Side-chain swaps in a nanobody modelled against a Glossina attacin-domain protein

An asparagine on a loop, flanked by strands bearing leucine and phenylalanine, marked the site on the target, an attacin C-terminal domain-containing protein from Glossina. All binding effects were predictions drawn from computed structures, not measurements.

Target sequence: MFRDGHGLSLQHSKTDNFGSSLTSSAHANLFNDKTHKLDANAFHSRTHLDNGFKFDRVGGGLGYDHVNGHGASLTASRIPQLDMNTLGLTGKANLWSSPSRATTLDLTGGVSKHFGGPFDGQTNKQIGLGLNSRF

Starting nanobody (VHH): EVQLVESGGGTVQPGGSLRLSCEVSGTTSPEQILGWDRQAPGKQRELVATIFFNGKTEYADSVKGRFAISRDKDKNTVYLEMNNLKPEDTAVYYCDVVEFFPRTLSISLSWGQGTQVTVSS

Predicted structure:
């Protein structure tokens, strides 16, 4: 049972002229009360590039969802072979929704920072406005 | 568009030396892992040497002590010095680059077209 409570997954992918990855992940719902939802996740990915380079990515995070379409997430990940660590924080605010919620206008933003490795101290920021519609 | 152009291949006698070069252009990431692979006729492609963004190098067991990888960051060029060459080193040698993109957390792999190295008496 993956979406409604706790779950585990195992995914394998292969892309020609790039490599393959095997990802294990776990998901848990920590809190859900009709208005607020808090979830946790964790993952491990092992990648074998076609040139022979192999690396792992381990990480996880917390996700918050509000019934009105707002949200936030906190993520962390590490590639041990490169001593690369990343922390990230994102947010979403639903500014408007159609009556059926088939169309939404959302404001998104985020910040991430790298620690250790080749990108130590590098900070990335983004802000976006999205109009999404489904038929 | 990433482009890698190998040069320096040729024919040498056993025990001889060659220096391969690979000019790398079109990269957009400041941090790359560069390497050399080879493929002999009828054999699978084999990783030969790797140089990491921090200067660490790694080699296949079959070439340790005979081959040396290096990089000139000013010329964006990677080299493979091959010494004490043996007939089993005969292969097409390819250079490759792995780019890391910290904003998107994505990775790309690109290859050169290869240069022939032949070791024969």
């Amino acid at each position: 049972m993956f979406r409604d409570g706790h779950g585990l997954s195992l995914q394998h992918s292969k892309t020609d002229n790039f490599g393959s990855s095997l990802t294990s992940s776990a998901h848990a719902n920590l809190f859900n009360d009709k208005t607020h939802k808090l979830d946790a996740n964790a993952f491990h990915s092992r990648t074998h590039l076609d040139n022979g380079f192999k690396f792992d990515r381990v990480g996880g995070g917390l996700g918050y969802d509000h019934v009105n379409g707002h949200g936030a997430s906190l993520t962390a990940s590490r590639i041990p072979q490169l001593d690369m660590n990343t922390l990230g924080l994102t947010g979403k605010a639903n500014l408007w929704s159609s009556p059926s919620r088939a169309t939404t206008l959302d404001l998104t933003g985020g910040v991430s920072k790298h620690f250790g490795g080749p990108f130590d101290g590098q900070t990335n920021k983004q802000i976006g406005l999205g109009l999404n519609s489904r038929f | 568009e990433v482009q890698l152009v190998e040069s320096g291949g040729g024919t040498v006698q056993p025990g001889g030396s060659l220096r391969l070069s690979c000019e790398v252009s079109g990269t957009t990431s400041p941090e790359q892992i560069l390497g050399w692979d080879r493929q002999a006729p009828g054999k699978q492609r084999e990783l030969v040497a790797t140089i990491f963004f921090n200067g660490k190098t790694e080699y296949a067991d079959s070439v340790k002590g005979r081959f040396a990888i290096s990089r000139d960051k000013d010329k964006n060029t990677v080299y493979l010095e091959m010494n004490n060459l043996k007939p089993e080193d005969t292969a097409v040698y390819y250079c490759d680059v792995v780019e890391f993109f910290p904003r998107t957390l994505s990775i790309s792999l690109s290859w050169g077209q290869g240069t022939q190295v032949t070791v024969s008496s």

Numbering ran sequentially along each chain, not by an antibody scheme. Each step altered the working design, the best nanobody so far.

Step 1 swapped S to Y at position 29, I to P at 107 and L to Y at 109. In CDR1, S29 had grazed target F119; in CDR3, I107 had lain against target F18 and F55, and L109 against F18, D50 and N51. Upon these swaps, the complex was predicted to form less readily. Y29 made no steady contact and Y109 lost D50, but no single swap could be blamed.

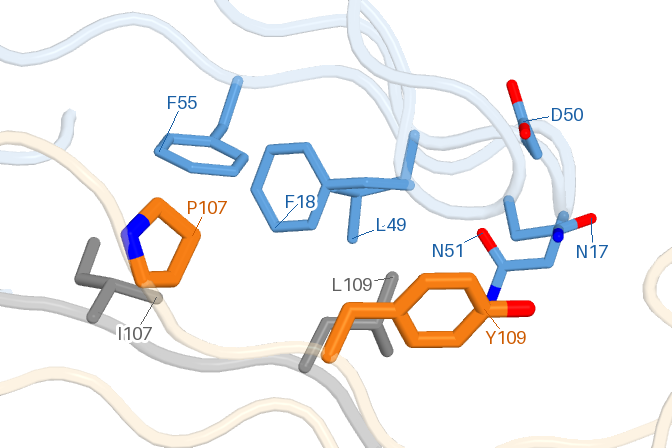
L to Y at 109 and I to P at 107 near target F18 and N51, with the old binder laid onto the new pose (old side chains gray, new orange, target blue). The close-ups each come from a single predicted structure, whose polar contacts are dashed; the description keeps to bonds found in a majority of the models.

Step 2 swapped L to R at position 105, I to K at 107 and S to P at 108. The L105 backbone had hydrogen-bonded to target R57, I107 had met F18 and F55, and S108 had brushed F18. Predicted affinity fell sharply. No reliable pose emerged; charges and a backbone constraint may have suited this aromatic patch poorly.

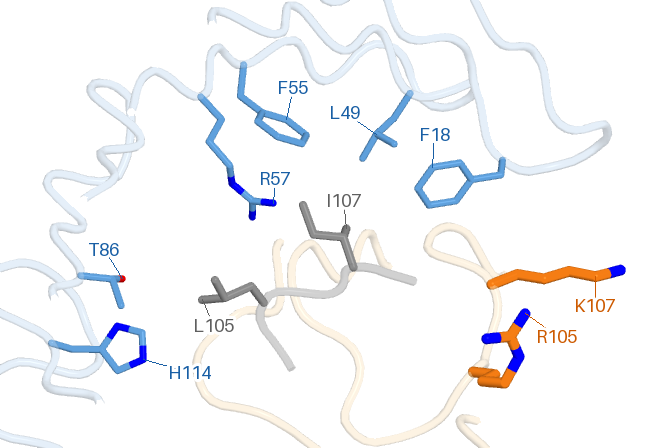
I to K at 107 and L to R at 105, laid onto the earlier pose near target F18, F55 and R57.

Step 3 swapped R to K at position 103, S to D at 108 and L to H at 109. R103 had touched target N124, while the other two lay by F18. What followed was a large drop in predicted binding. The variant could not be placed confidently, perhaps because polar groups now bordered F18.

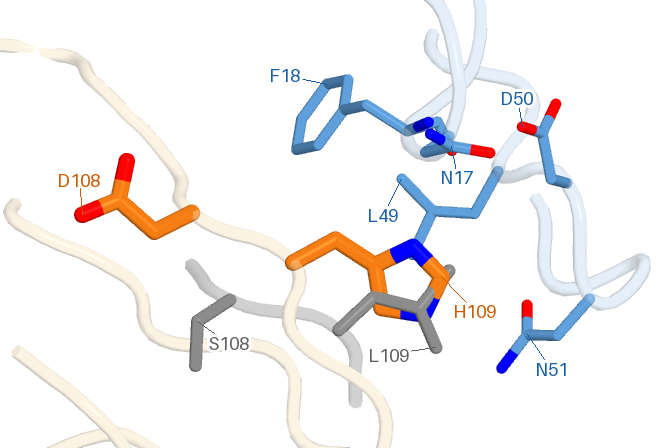
L to H at 109 and S to D at 108 near target F18, D50 and N51.

Step 4 swapped I to F at position 107, against target F18 and F55. The consequence was that modelled binding held. The ring also reached target I79 and L82, but the extra contact brought no evident benefit, and isoleucine stayed.

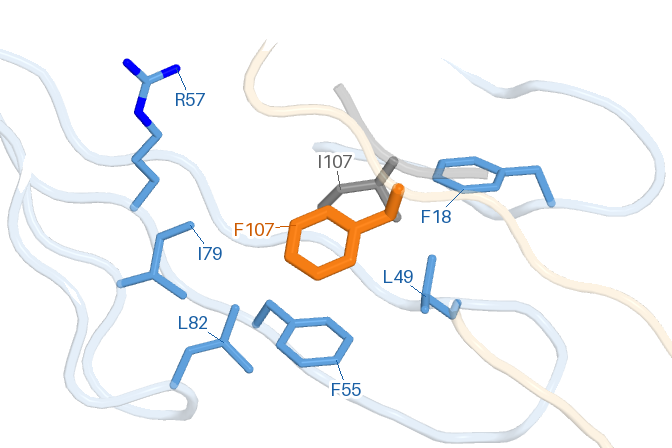
I to F at 107 among target F18, F55, I79 and L82.

Step 5 swapped P to L at position 102 in CDR3, where proline had touched target H114, F119 and Q122 and made a backbone hydrogen bond to H114. Upon this swap, the complex was expected to form less readily. Leucine lost the bond and Q122, suggesting that proline's compact ring fitted the loop to this surface.

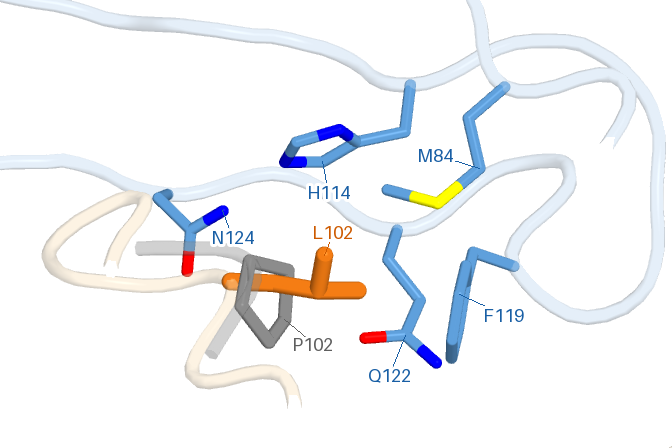
P to L at 102 near target H114, F119 and Q122.

Step 6 swapped I to K at position 33, L to D at 105 and L to R at 109. The old residues had met target F53, R57 and the F18 patch, respectively. Computed affinity was far lower. No dependable pose remained, plausibly because charges are costly to bury in a largely nonpolar interface.

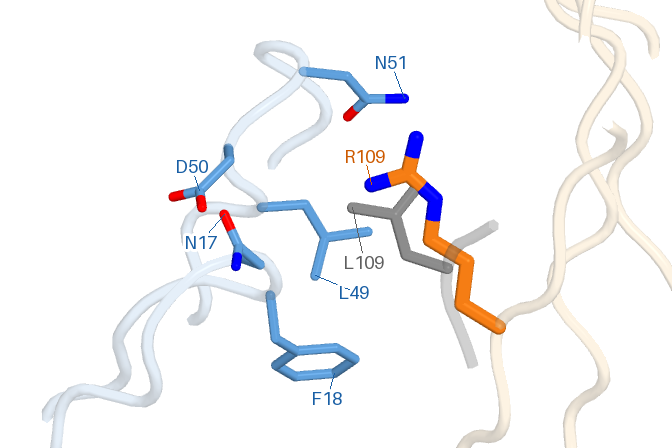
L to R at 109 near target F18, D50 and N51.

Step 7 swapped Q to Y at position 32, T to L at 57 and V to I at 98, one in each CDR. Only V98 had steadily touched the target, at L49. Predicted binding went up, and this became the working design. Y32 and L57 made no steady contact, whereas I98 reached target F53 as well as L49, its extra carbon probably filling a gap.

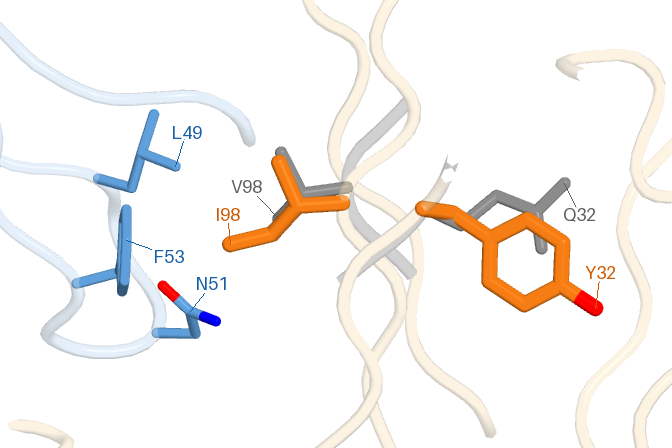
V to I at 98 and Q to Y at 32, with target L49, N51 and F53.

Step 8 swapped I to P at position 98, against target L49 and F53. The result was much worse modelled binding. There was no trustworthy pose; proline, lacking an amide hydrogen, may have disrupted the strand entering CDR3.

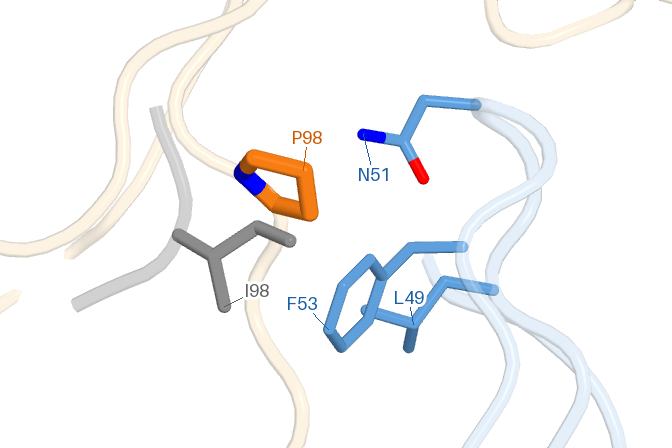
I to P at 98, laid onto the earlier pose near target L49 and F53.

Step 9 swapped E to A at position 31 in CDR1, where glutamate had rested on target P118 and F119. Upon this swap, the complex was predicted to form more readily, and the working design took it up. Alanine kept both contacts, while binder P30 gained target F119 and binder I33 gained L82. Removing a charge from a nonpolar surface probably helped.

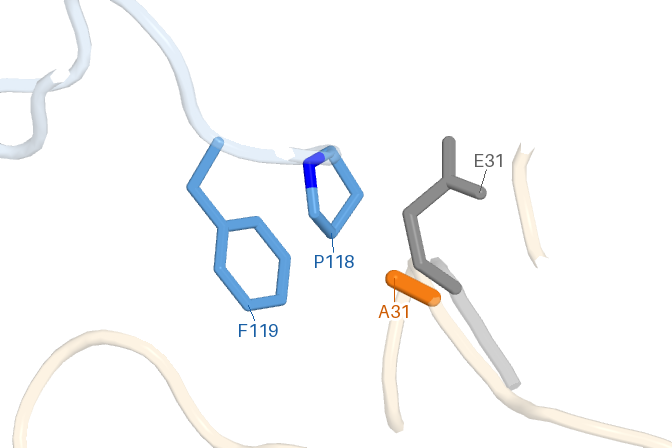
E to A at 31 beside target P118 and F119.

Step 10 swapped F to Y at position 53, K to R at 56 and T to G at 104. Of these, only binder F53, in CDR2, had made steady contact, with target L82, M84 and P118. Predicted affinity fell. Y53 and R56 hydrogen-bonded to the target backbone at L82 and Q81, respectively, but packing around L82 and M84 thinned, which may have outweighed the bonds.

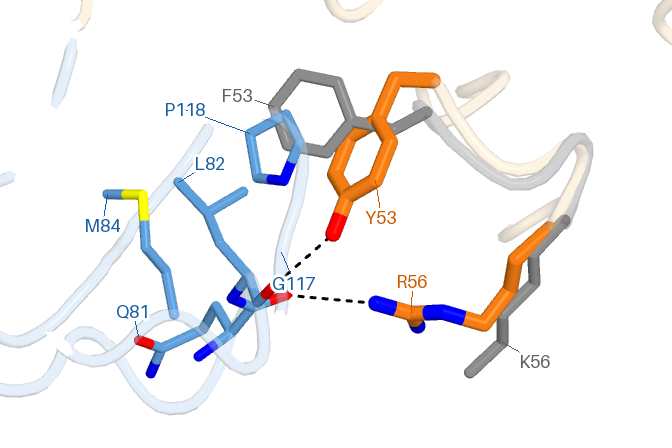
F to Y at 53 and K to R at 56 near target Q81, L82 and P118.

Step 11 swapped F to Y at position 101, R to P at 103 and I to V at 107. F101 had lacked a steady partner, R103 had touched target N124, and I107 had met F18 and F55. Computed binding stayed about level, and the swaps were not kept. P103 and V107 preserved those contacts. Binder P102 lost its bond to target H114, possibly offset by a new one from the binder's T104 backbone to target R57.

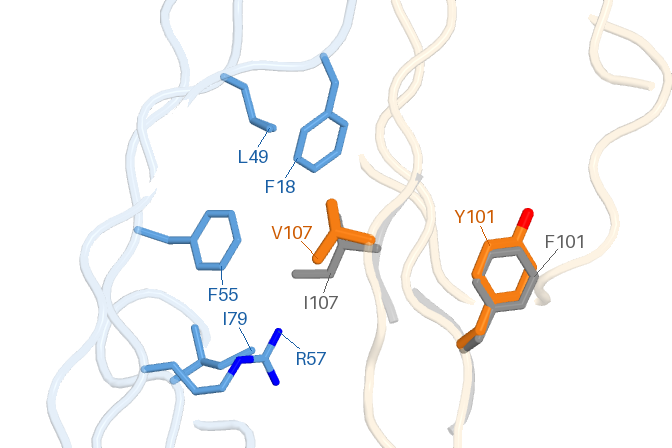
I to V at 107 and F to Y at 101, with target F18, F55 and R57.

Step 12 swapped F to Y at position 53, R to P at 103 and I to V at 107, residues that had met the target around L82, N124 and F18, respectively. The net consequence for predicted binding was negligible, and the working design stood. Y53 traded packing against target L82 and M84 for a bond to the L82 backbone and contact with G117, while the CDR3 bonds shifted as in step 11.

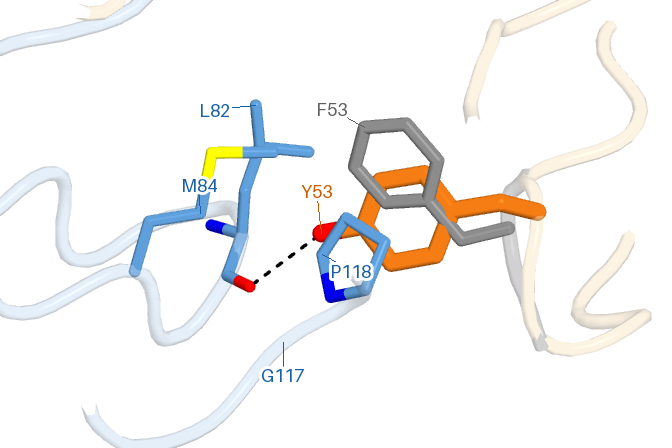
F to Y at 53 near target L82, M84, G117 and P118.

Step 13 swapped only F to Y at position 53, against target L82, M84 and P118. Upon this swap, the modelled complex formed less readily. Tyrosine made the same trade, and binder I33 and F100 lost target L82 and M84, respectively. Those neighbouring losses, shared with step 10 but absent from step 12, may explain the cost.

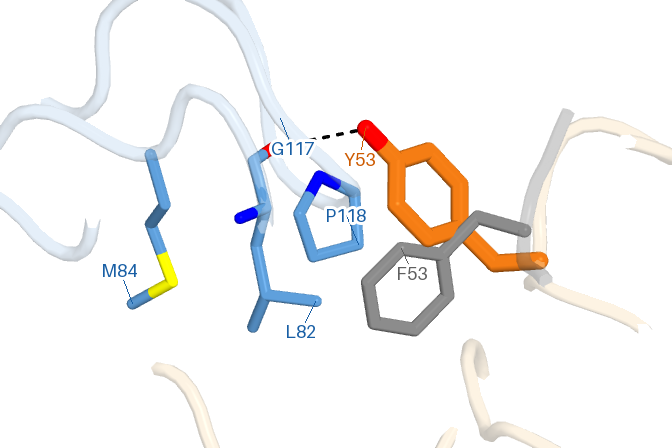
F to Y at 53 beside target L82, M84 and P118.

Step 14 swapped A to G at position 31, L to G at 105 and I to V at 107. A31 had touched target P118 and F119, L105 had met R57 and T86, and I107 had met F18 and F55. Predicted affinity was essentially flat, so nothing was adopted. G31 only grazed its partners and V107 kept both of its own. G105 lost T86 but retained the R57 bond, which needed no side chain.

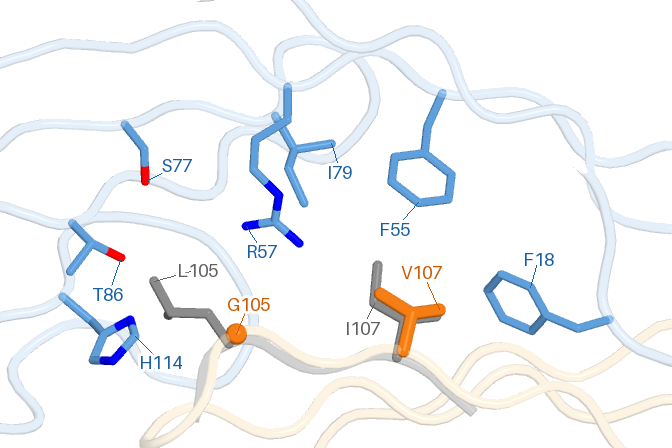
I to V at 107 and L to G at 105 near target F55, R57 and T86.

Step 15 swapped F to Y at position 100, P to V at 102 and I to V at 107. F100 had bridged target L82, M84 and F119, with P102 by H114 and Q122, and I107 by F18 and F55. Expected binding went down. Y100 exchanged L82 for I79, V107 lost F18, and V102 lost Q122 and the H114 bond, echoing step 5 without isolating a cause.

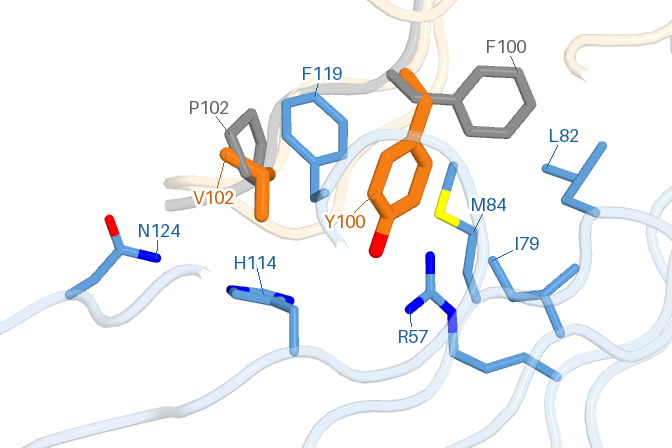
F to Y at 100 and P to V at 102 near target M84, H114 and F119.

Step 16 swapped only I to V at position 107, against target F18 and F55. The outcome was that predicted binding held, and isoleucine remained. Valine reached both rings, so a smaller hydrophobic side chain apparently sufficed.

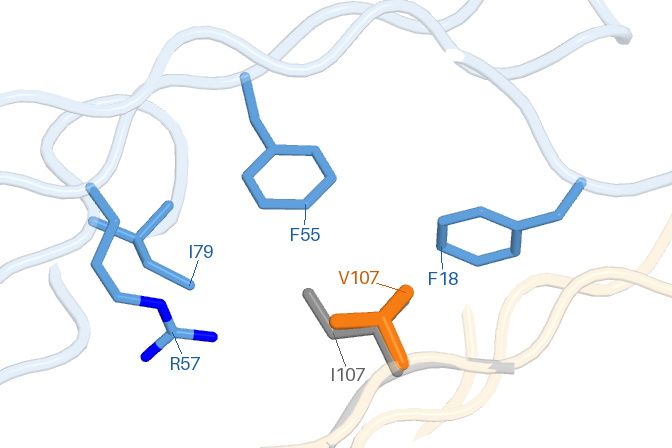
I to V at 107 beside target F18 and F55.

Step 17 swapped I to V at position 98, against target L49 and F53. Upon this reversion, the complex was predicted to form less readily. Valine kept only L49, supporting the inference that isoleucine's reach to target F53 contributed to the gain in step 7.

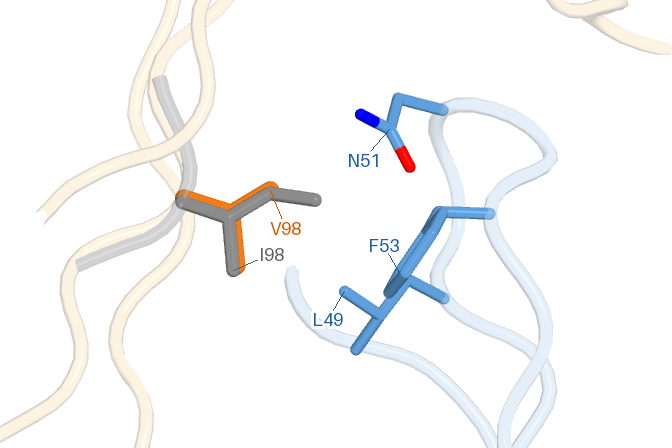
I to V at 98 near target L49, N51 and F53.

Step 18 swapped F to L at position 53, L to A at 105 and L to F at 109. These had met the target around L82, R57 and F18, respectively. Computed affinity dropped steeply. L53 merely brushed target P118, A105 lost the R57 bond, and F109 exchanged D50 for L49. Several parts of the interface seemed to loosen together.

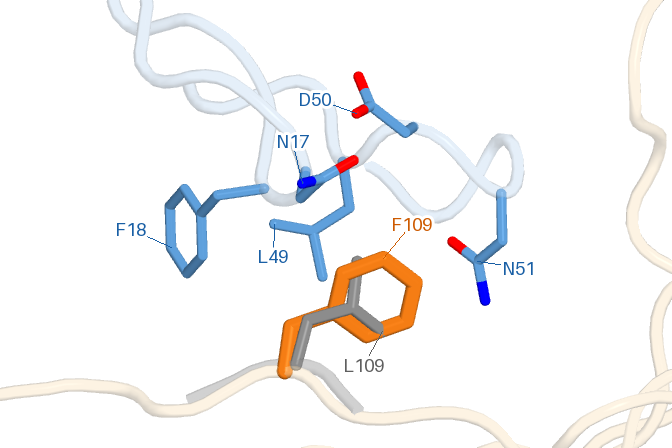
L to F at 109 near target F18, L49, D50 and N51.

The best design overall came from step 9 and was predicted to bind far better than the start. It carried E to A at position 31, Q to Y at 32, T to L at 57 and V to I at 98.

Final sequence: EVQLVESGGGTVQPGGSLRLSCEVSGTTSPAYILGWDRQAPGKQRELVATIFFNGKLEYADSVKGRFAISRDKDKNTVYLEMNNLKPEDTAVYYCDVIEFFPRTLSISLSWGQGTQVTVSS

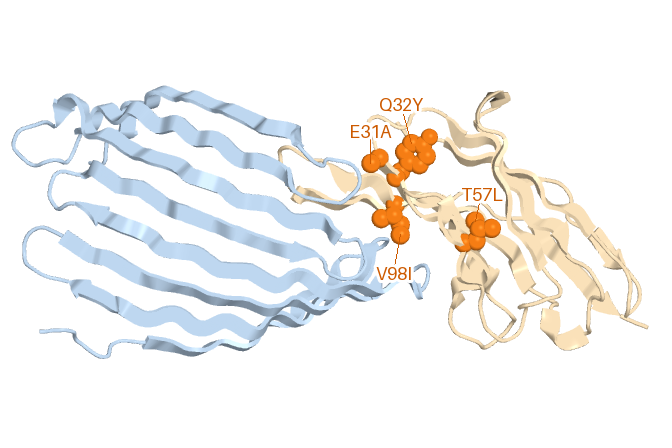
The final complex, with the target pale blue, the binder pale orange and side chains differing from the start as orange spheres.

The predictions favored a broad nonpolar binder face anchored by hydrogen bonds, from D96 and the L47 backbone to target N51 and from the backbone at 105 to target R57. They preferred isoleucine at 98 against target L49 and F53, alanine over glutamate at 31 against P118 and F119, phenylalanine at 53 against L82 and M84, and proline at 102 against H114 and Q122. Binder I33, F100 and L109 also supplied hydrophobic contact, though none was varied alone, and position 107 accepted valine, isoleucine or phenylalanine. The predictions disfavored proline at 98, combinations that put charges on the nonpolar patches, and hydrogen bonds gained at the expense of packing around target L82 and M84.